# Side-chain replacements in a nanobody directed at a YHS domain protein

Target, a YHS domain protein from Pseudomonadota: MARRFFISLLLFLFTGQNYAGGYFNSNARGVAIGGYDPVVYFVLKMAAQGTDAHQTDWQGVTWYFSNEKHKNMFVSDPEGFAPKFGGWCAMAMTGGQVAEVDFDNGWTVDATGLYFNINKDVRLRWLRGYNRNVRKGNESWPDTRRAIEQGSATIHRRTQMPDYYND

Starting nanobody (numbered sequentially, not by an antibody scheme): QVQLVESGGGLVQAGGSLRLSCAASGSIFENALMGWYRQAPGKQRELVAAIFTGRYTEYADSVKGRFTLSRDNAKNTVYLQMNSLKPEDTAVYYCNVHNYESYWGQGTQVTVSS

Predicted structure:
Amino acid sequence: MARRFFISLLLFLFTGQNYAGGYFNSNARGVAIGGYDPVVYFVLKMAAQGTDAHQTDWQGVTWYFSNEKHKNMFVSDPEGFAPKFGGWCAMAMTGGQVAEVDFDNGWTVDATGLYFNINKDVRLRWLRGYNRNVRKGNESWPDTRRAIEQGSATIHRRTQMPDYYND
Amino acid sequence: QVQLVESGGGLVQAGGSLRLSCAASGSIFENALMGWYRQAPGKQRELVAAIFTGRYTEYADSVKGRFTLSRDNAKNTVYLQMNSLKPEDTAVYYCNVHNYESYWGQGTQVTVSS
């Protein structure tokens, strides 16, 4: 009888609340990329919110989708559909900096992945140097990801950002 | 600006085959997303087949095992091989190419008679 209590206690220590290993741009509830559907950018070439009716957990965060088809696509290739640089600003990542993004107007998608930038103007600047900026972002990402995971990265806020980060 | 030339549509008996092609003119980035969508009368445009994430190809459930998407990068052309065609495949088929902006073909009619 006494040993059952120790097993139950140990299992409880590993339930929920572990966002320390998460490097994804997520809100206080652990929902990735403001609840935007990561697949809809690829399929429909537009931004759209997902819903909690269509969701999956992956890499320590919850992902929302517009429908079950998009959820199933994500589950088939989550690394391909998840945003590059954890869903943080791609331009800021060229210098190893972490910044919030505009999910509606700051997105870019191609065969290499989904990228976000802090706003539409930064997106246009990032696109003018696309090959260099993707390369520099990739070079900075491993160390920056570790800093995010360790809680030592400073997150730069975007001006006039919707309040979904504090949700 | 990118222009798309779609071809290969037409009328075919059920069980037959068609091959659609979409040639992109002008400069196309090697990382462009390319695929096919269709719209039947009274229905919304739906994904038929596309290459996403570089290596991931998605097919609509209704066409899996019958349709095959392929790409010829040297010709900036994407193909849709459509086998075992059914009347339910009757639609206007649209080519999509996306390289920071989305470009759509004019559409090619596919009609499958029973």

All structures and binding outcomes here come from computation, and none has been measured.

1. The first design is L33T+F52S+T53S+S102T. In the starting nanobody, the initial reference, L33 contacts target K45 and V109 to A111, and F52 lies against target F42, V43, M73 and F81. Binder T53 touches target F42, G80 and F81 and hydrogen-bonds to target D77, while binder S102 meets target K45. The design is much less likely to bind, by the model, and has no reliable pose. Lost hydrophobic surface is a plausible cause.

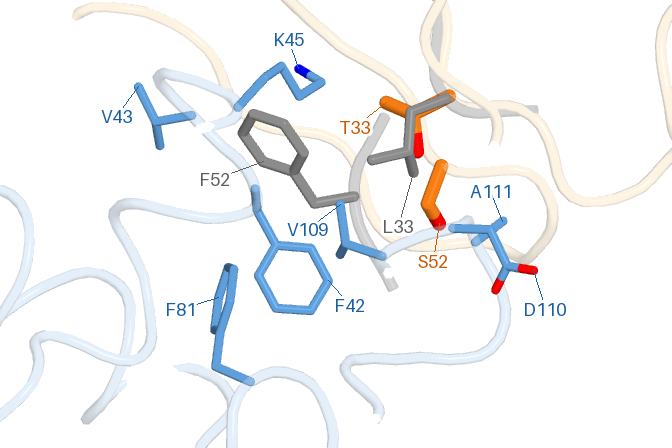
L33T and F52S overlaid on the reference pose near target F42, F81 and V109, with old side chains gray, new ones orange and target residues blue. The close-ups each come from a single predicted structure, whose polar contacts are dashed; the text goes by what most predictions agree on, which may be fewer bonds.

2. In T53F+G54E+N96T+Y100F, T53 changes along with G54, which shares a backbone hydrogen bond with target A111, and N96, which bonds to target K45. Binder Y100 contacts target T108, R123, L127 and Y130. The combination is predicted to be strongly deleterious. No dependable geometry emerges, so crowding from the larger residues at 53 and 54 is only a conjecture.

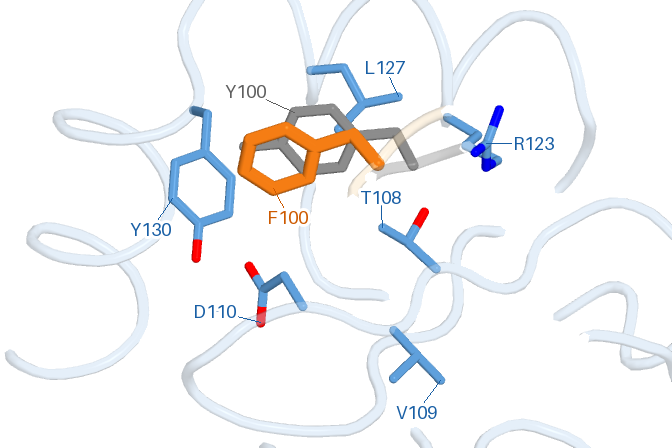
Y100F with target T108, R123, L127 and Y130.

3. The next design is N31K+Y56R+Y59D+H98Q. Binder N31 lies along target D110 to T112, Y56 rests on target S76 and F81, Y59 grazes target K69, and H98 meets target K45, W107 and V109. It is predicted to bind far more weakly and cannot be placed with confidence. The loss of aromatic rings may contribute, though no replacement is isolated.

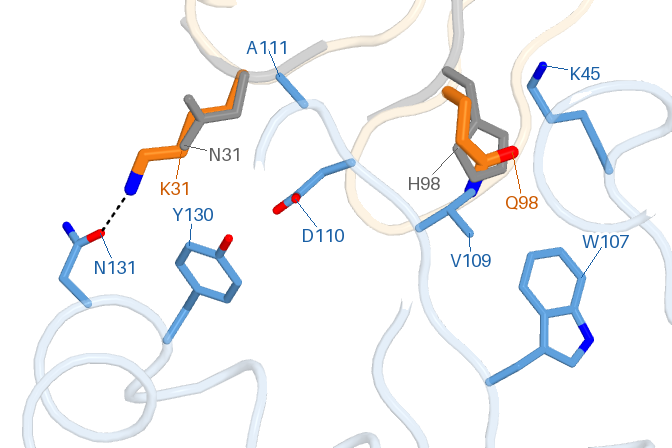
N31K and H98Q with target K45, W107, V109 and D110.

4. L33F+Y56K+N96Y+Y100D alters binder residues that touch target V109, F81, K45 and L127, respectively. The set is computed to be highly unfavorable, leaving the pose uncertain. Added bulk near target K45 or new charges beside nonpolar surface could be responsible.

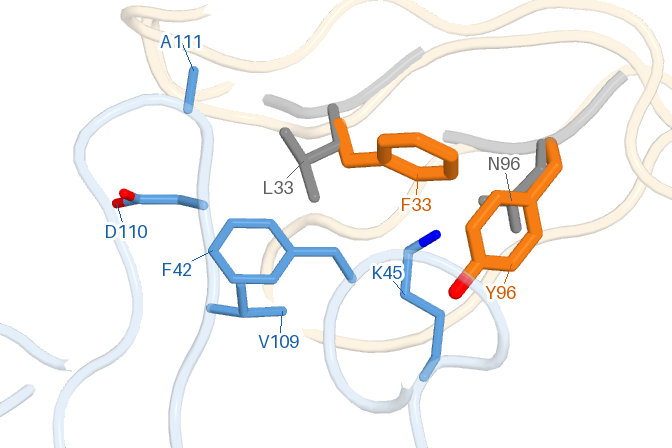
L33F and N96Y overlaid on the reference pose near target F42, K45 and V109.

5. N96W alone replaces the CDR3 asparagine that hydrogen-bonds to target K45. It is expected to hurt greatly. Tryptophan touches that lysine without the bond, and the binder's L33, Y37 and E58 lose interactions with target V109, V43 and M73, respectively, although binder R55 reaches target D77. The large ring probably fits poorly where a small polar group sat.

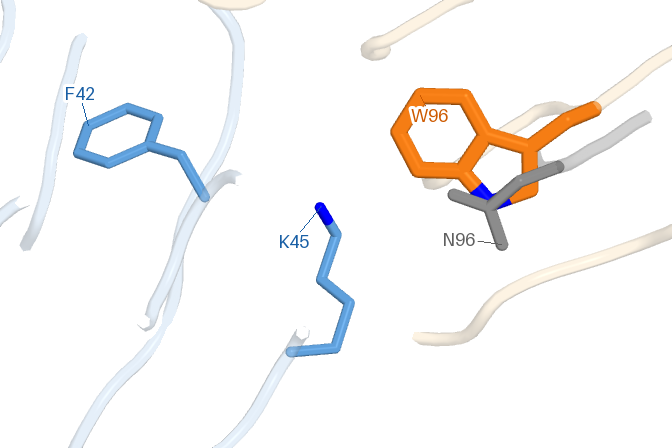
N96W with target F42 and K45.

6. H98M exchanges the CDR3 histidine lying against target K45, W107 and V109 for methionine. By the model, this design is far less likely to bind. Its contacts cannot be assigned, but a flexible chain may be a poor substitute for a flat ring here.

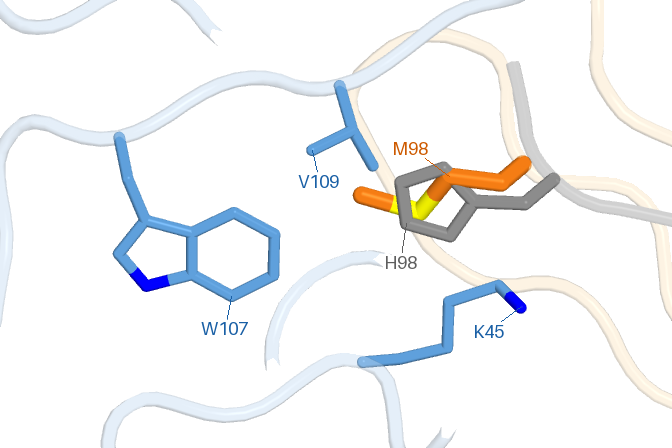
H98M with target K45, W107 and V109.

7. F52Y adds a hydroxyl to the CDR2 ring seated on target helix residues F42, V43, M73 and F81. The design is predicted to bind more tightly and becomes the reference. Tyrosine keeps the same partners, and binder R55 gains contact with target D77, while the binder's N31, Y37 and E58 lose interactions with target D110, V43 and M73. The ring still suits this hydrophobic patch, but the contacts do not explain the gain.

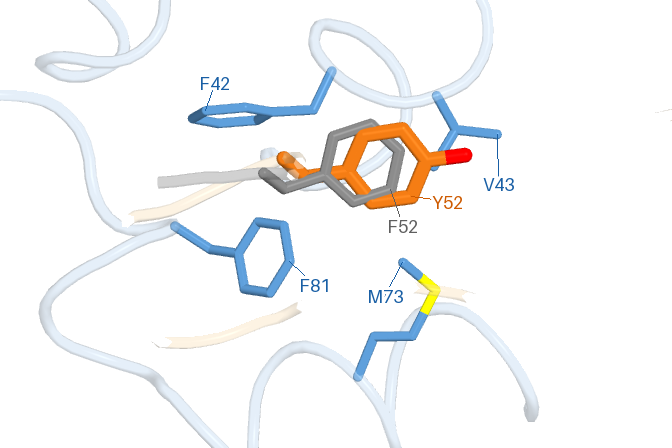
F52Y with target F42, V43, M73 and F81.

8. N31G removes the side chain of a CDR1 residue that touches target T112 and forms a backbone hydrogen bond with target A111. The replacement is predicted to be deleterious. The backbone bond survives but the T112 contact disappears, and gains elsewhere with target F42 and R123 apparently do not compensate. Glycine may also loosen the loop.

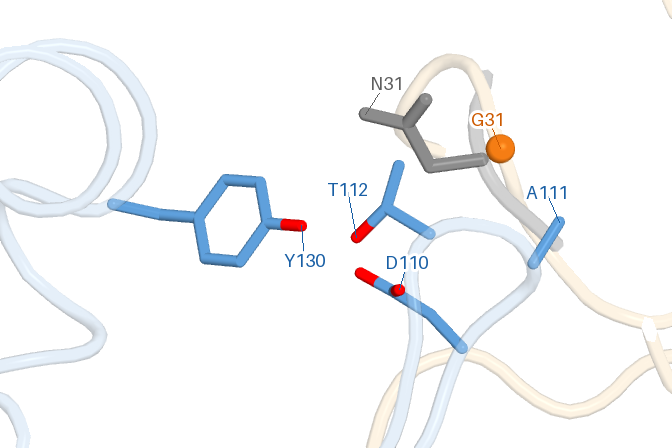
N31G with target D110, A111 and T112.

9. L33I shifts the branch point of a CDR1 side chain touching target F42, K45 and V109 to A111. It is predicted to be neutral and is not carried forward. Isoleucine retains all these partners except K45, suggesting that either similarly sized aliphatic residue fills the site.

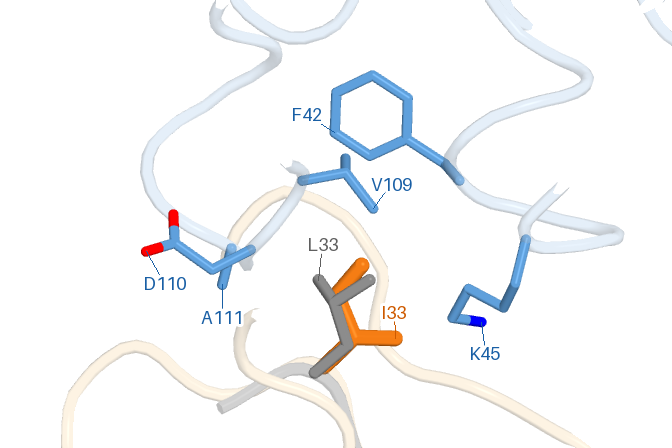
L33I with target F42, K45, V109 and A111.

10. H98Y replaces a histidine that, in the current reference, contacts only target K45. The change is computed to be favorable and joins F52Y in the reference. Tyrosine reaches target V109 as well as K45. Binder N31 regains target D110, and binder Y100 touches target T108 and hydrogen-bonds to target D110. The larger ring probably covers the valine and the lysine's hydrocarbon stem more fully.

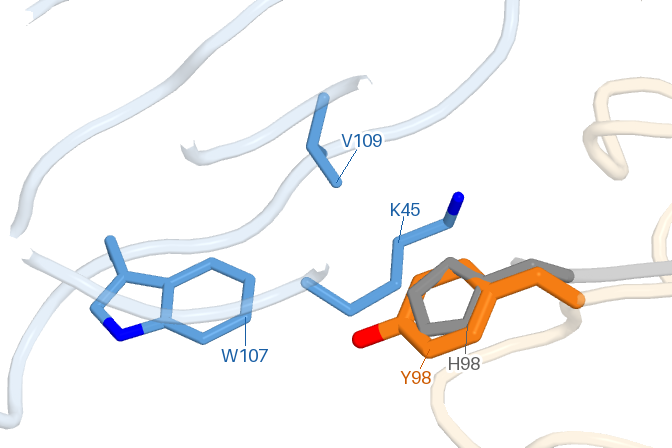
H98Y with target K45, W107 and V109.

11. F29E+E58P+Y98D+Y100W spans all three CDRs. Binder F29 contacts target Y130, E58 forms a salt bridge with target K69, Y98 covers target K45 and V109, and Y100 meets target T108, D110 and L127. Much weaker binding is predicted, with no trustworthy pose. Removing the salt bridge and exchanging rings for carboxylates could both contribute.

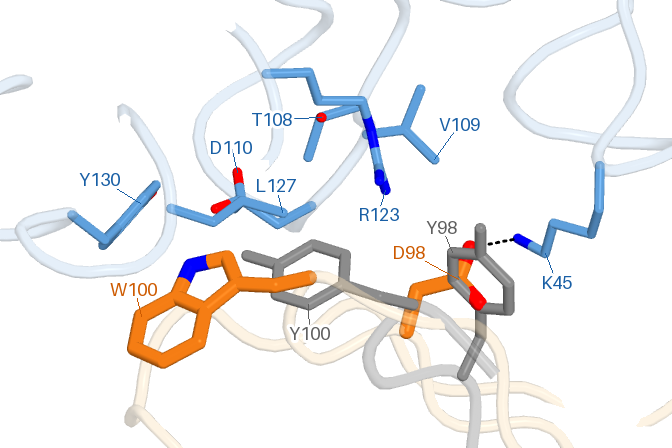
Y100W and Y98D with target K45, V109, D110 and L127.

12. Y98D alone puts aspartate in place of the ring against target K45 and V109. This is expected to hurt severely, and the model settles on no clear arrangement. Although the nearby lysine offers an opposite charge, the position seems to need aromatic surface more than an acidic group.

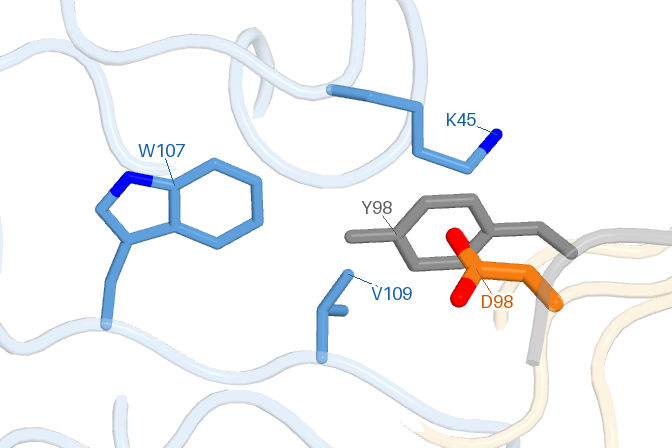
Y98D with target K45, W107 and V109.

13. N31G recurs in the F52Y+H98Y reference, where the asparagine touches both D110 and T112 of the target. The design is predicted to bind more weakly. Only the backbone bond to target A111 remains at this position, supporting the inference from design 8 that the side chain contributes.

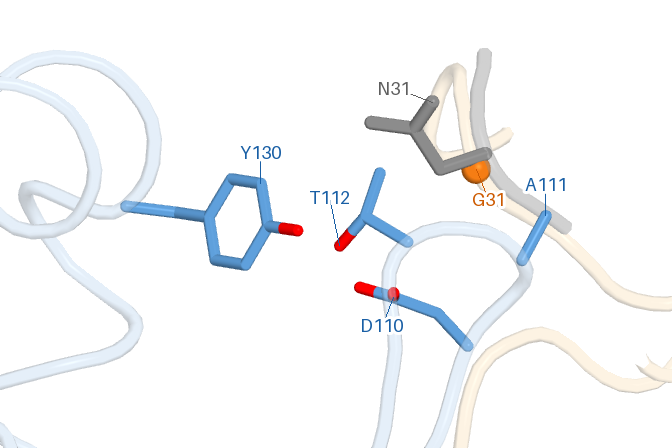
N31G with target D110, A111, T112 and Y130.

14. A32V+L33W+Y56L+Y100F follows. Binder A32 only brushes target A111, L33 lies along target V109 to A111, Y56 contacts target M73, S76 and F81, and Y100 hydrogen-bonds to target D110. Together the replacements are computed to be very unfavorable, and no contacts can be reliably read. Tryptophan may be too large for position 33, but the other changes could matter equally.

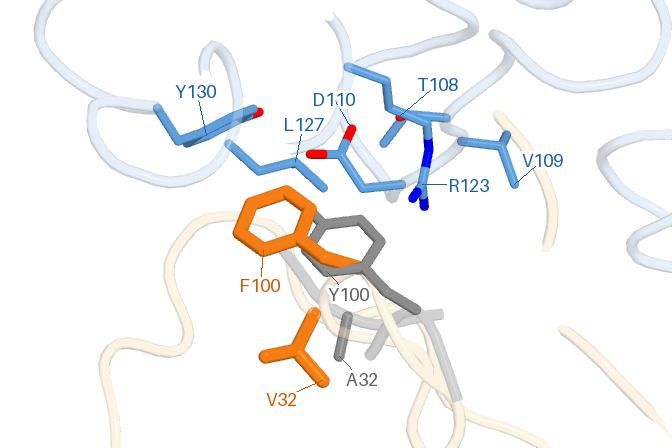
Y100F and A32V with target T108, D110, L127 and Y130.

15. In L33I+G54L+E58D+E101R, the original L33 contacts target V109 to A111 and E58 pairs with target K69, while binder G54 and E101 have no persistent partners. The design is more likely to bind, by the model, and becomes the reference. Binder I33 adds target F42 and K45, and D58 preserves the salt bridge. Binder L54 rests against target A111 and T112, with a backbone hydrogen bond to the former. Binder R101 stays unengaged, and Y100 loses target D110. Broader nonpolar contact may explain the gain, but no single replacement can be credited.

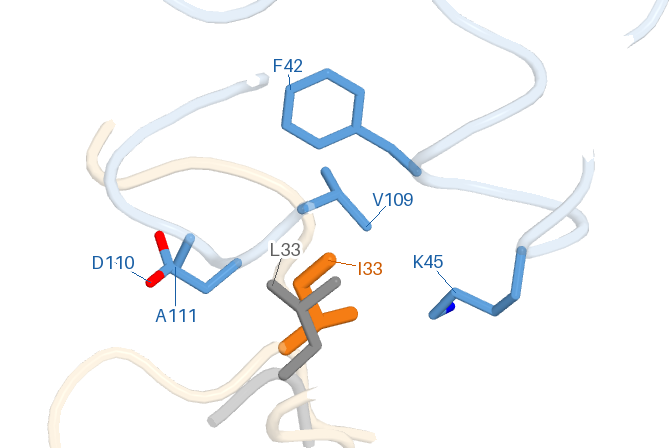
L33I with target F42, K45, V109, D110 and A111.

16. N31D+I33L+R55L+Y98I changes the binder's N31 and I33, both beside target D110 and A111, its R55, now salt-bridged to target D77, and its Y98, against target K45 and V109. The effect is predicted to be strongly deleterious, and the pose is unresolved. Possible causes include the lost salt bridge, the missing ring and a new negative charge next to target D110.

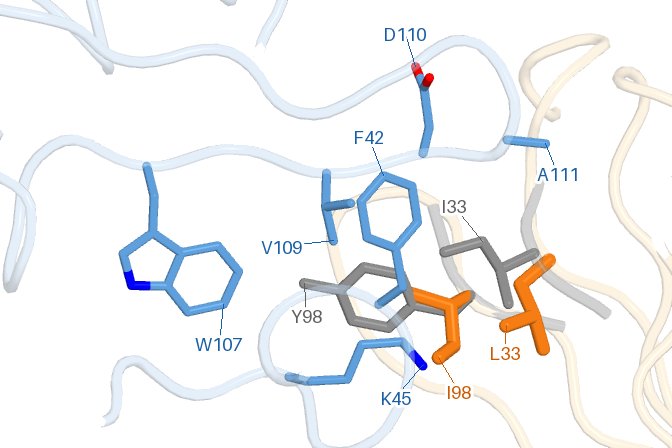
I33L and Y98I overlaid on the reference pose near target F42, K45, W107 and V109.

The best overall is design 15, which carries L33I+F52Y+G54L+E58D+H98Y+E101R. It is predicted to bind far more tightly than the starting nanobody, with a confidently modelled interface.

Final sequence: QVQLVESGGGLVQAGGSLRLSCAASGSIFENAIMGWYRQAPGKQRELVAAIYTLRYTDYADSVKGRFTLSRDNAKNTVYLQMNSLKPEDTAVYYCNVYNYRSYWGQGTQVTVSS

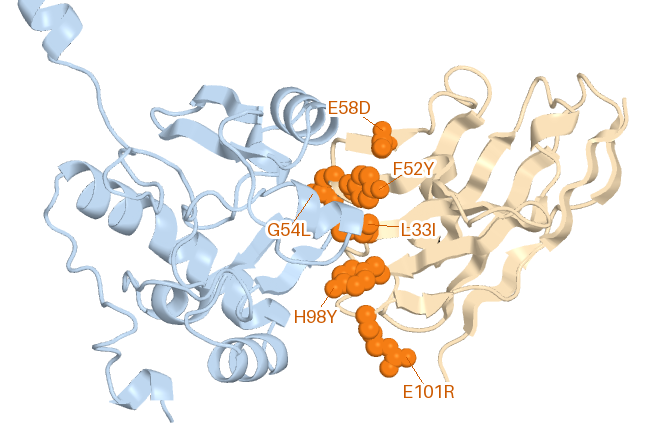
The whole final complex, with the target pale blue, the binder pale orange and side chains that differ from the start as orange spheres.

The predictions favor tyrosine at binder position 52, on target F42, V43, M73 and F81, and at position 98, against target K45 and V109. Single replacements support both. Along target V109 to T112, they favor leucine or isoleucine at binder position 33 and asparagine over glycine at 31.

The remaining preferences rest on modelled contacts and combined replacements. In CDR2, binder T53 and Y56 adjoin target F81, and L54 covers target A111 and T112. An acidic residue at 58 pairs with target K69, and arginine at 55 with target D77.

The predictions disfavor methionine or aspartate at binder position 98, tryptophan at 96 and glycine at 31. Aromatic residues at 33 and replacements of Y56 or Y100 appear only in combinations computed to be unfavorable, so their individual costs remain uncertain.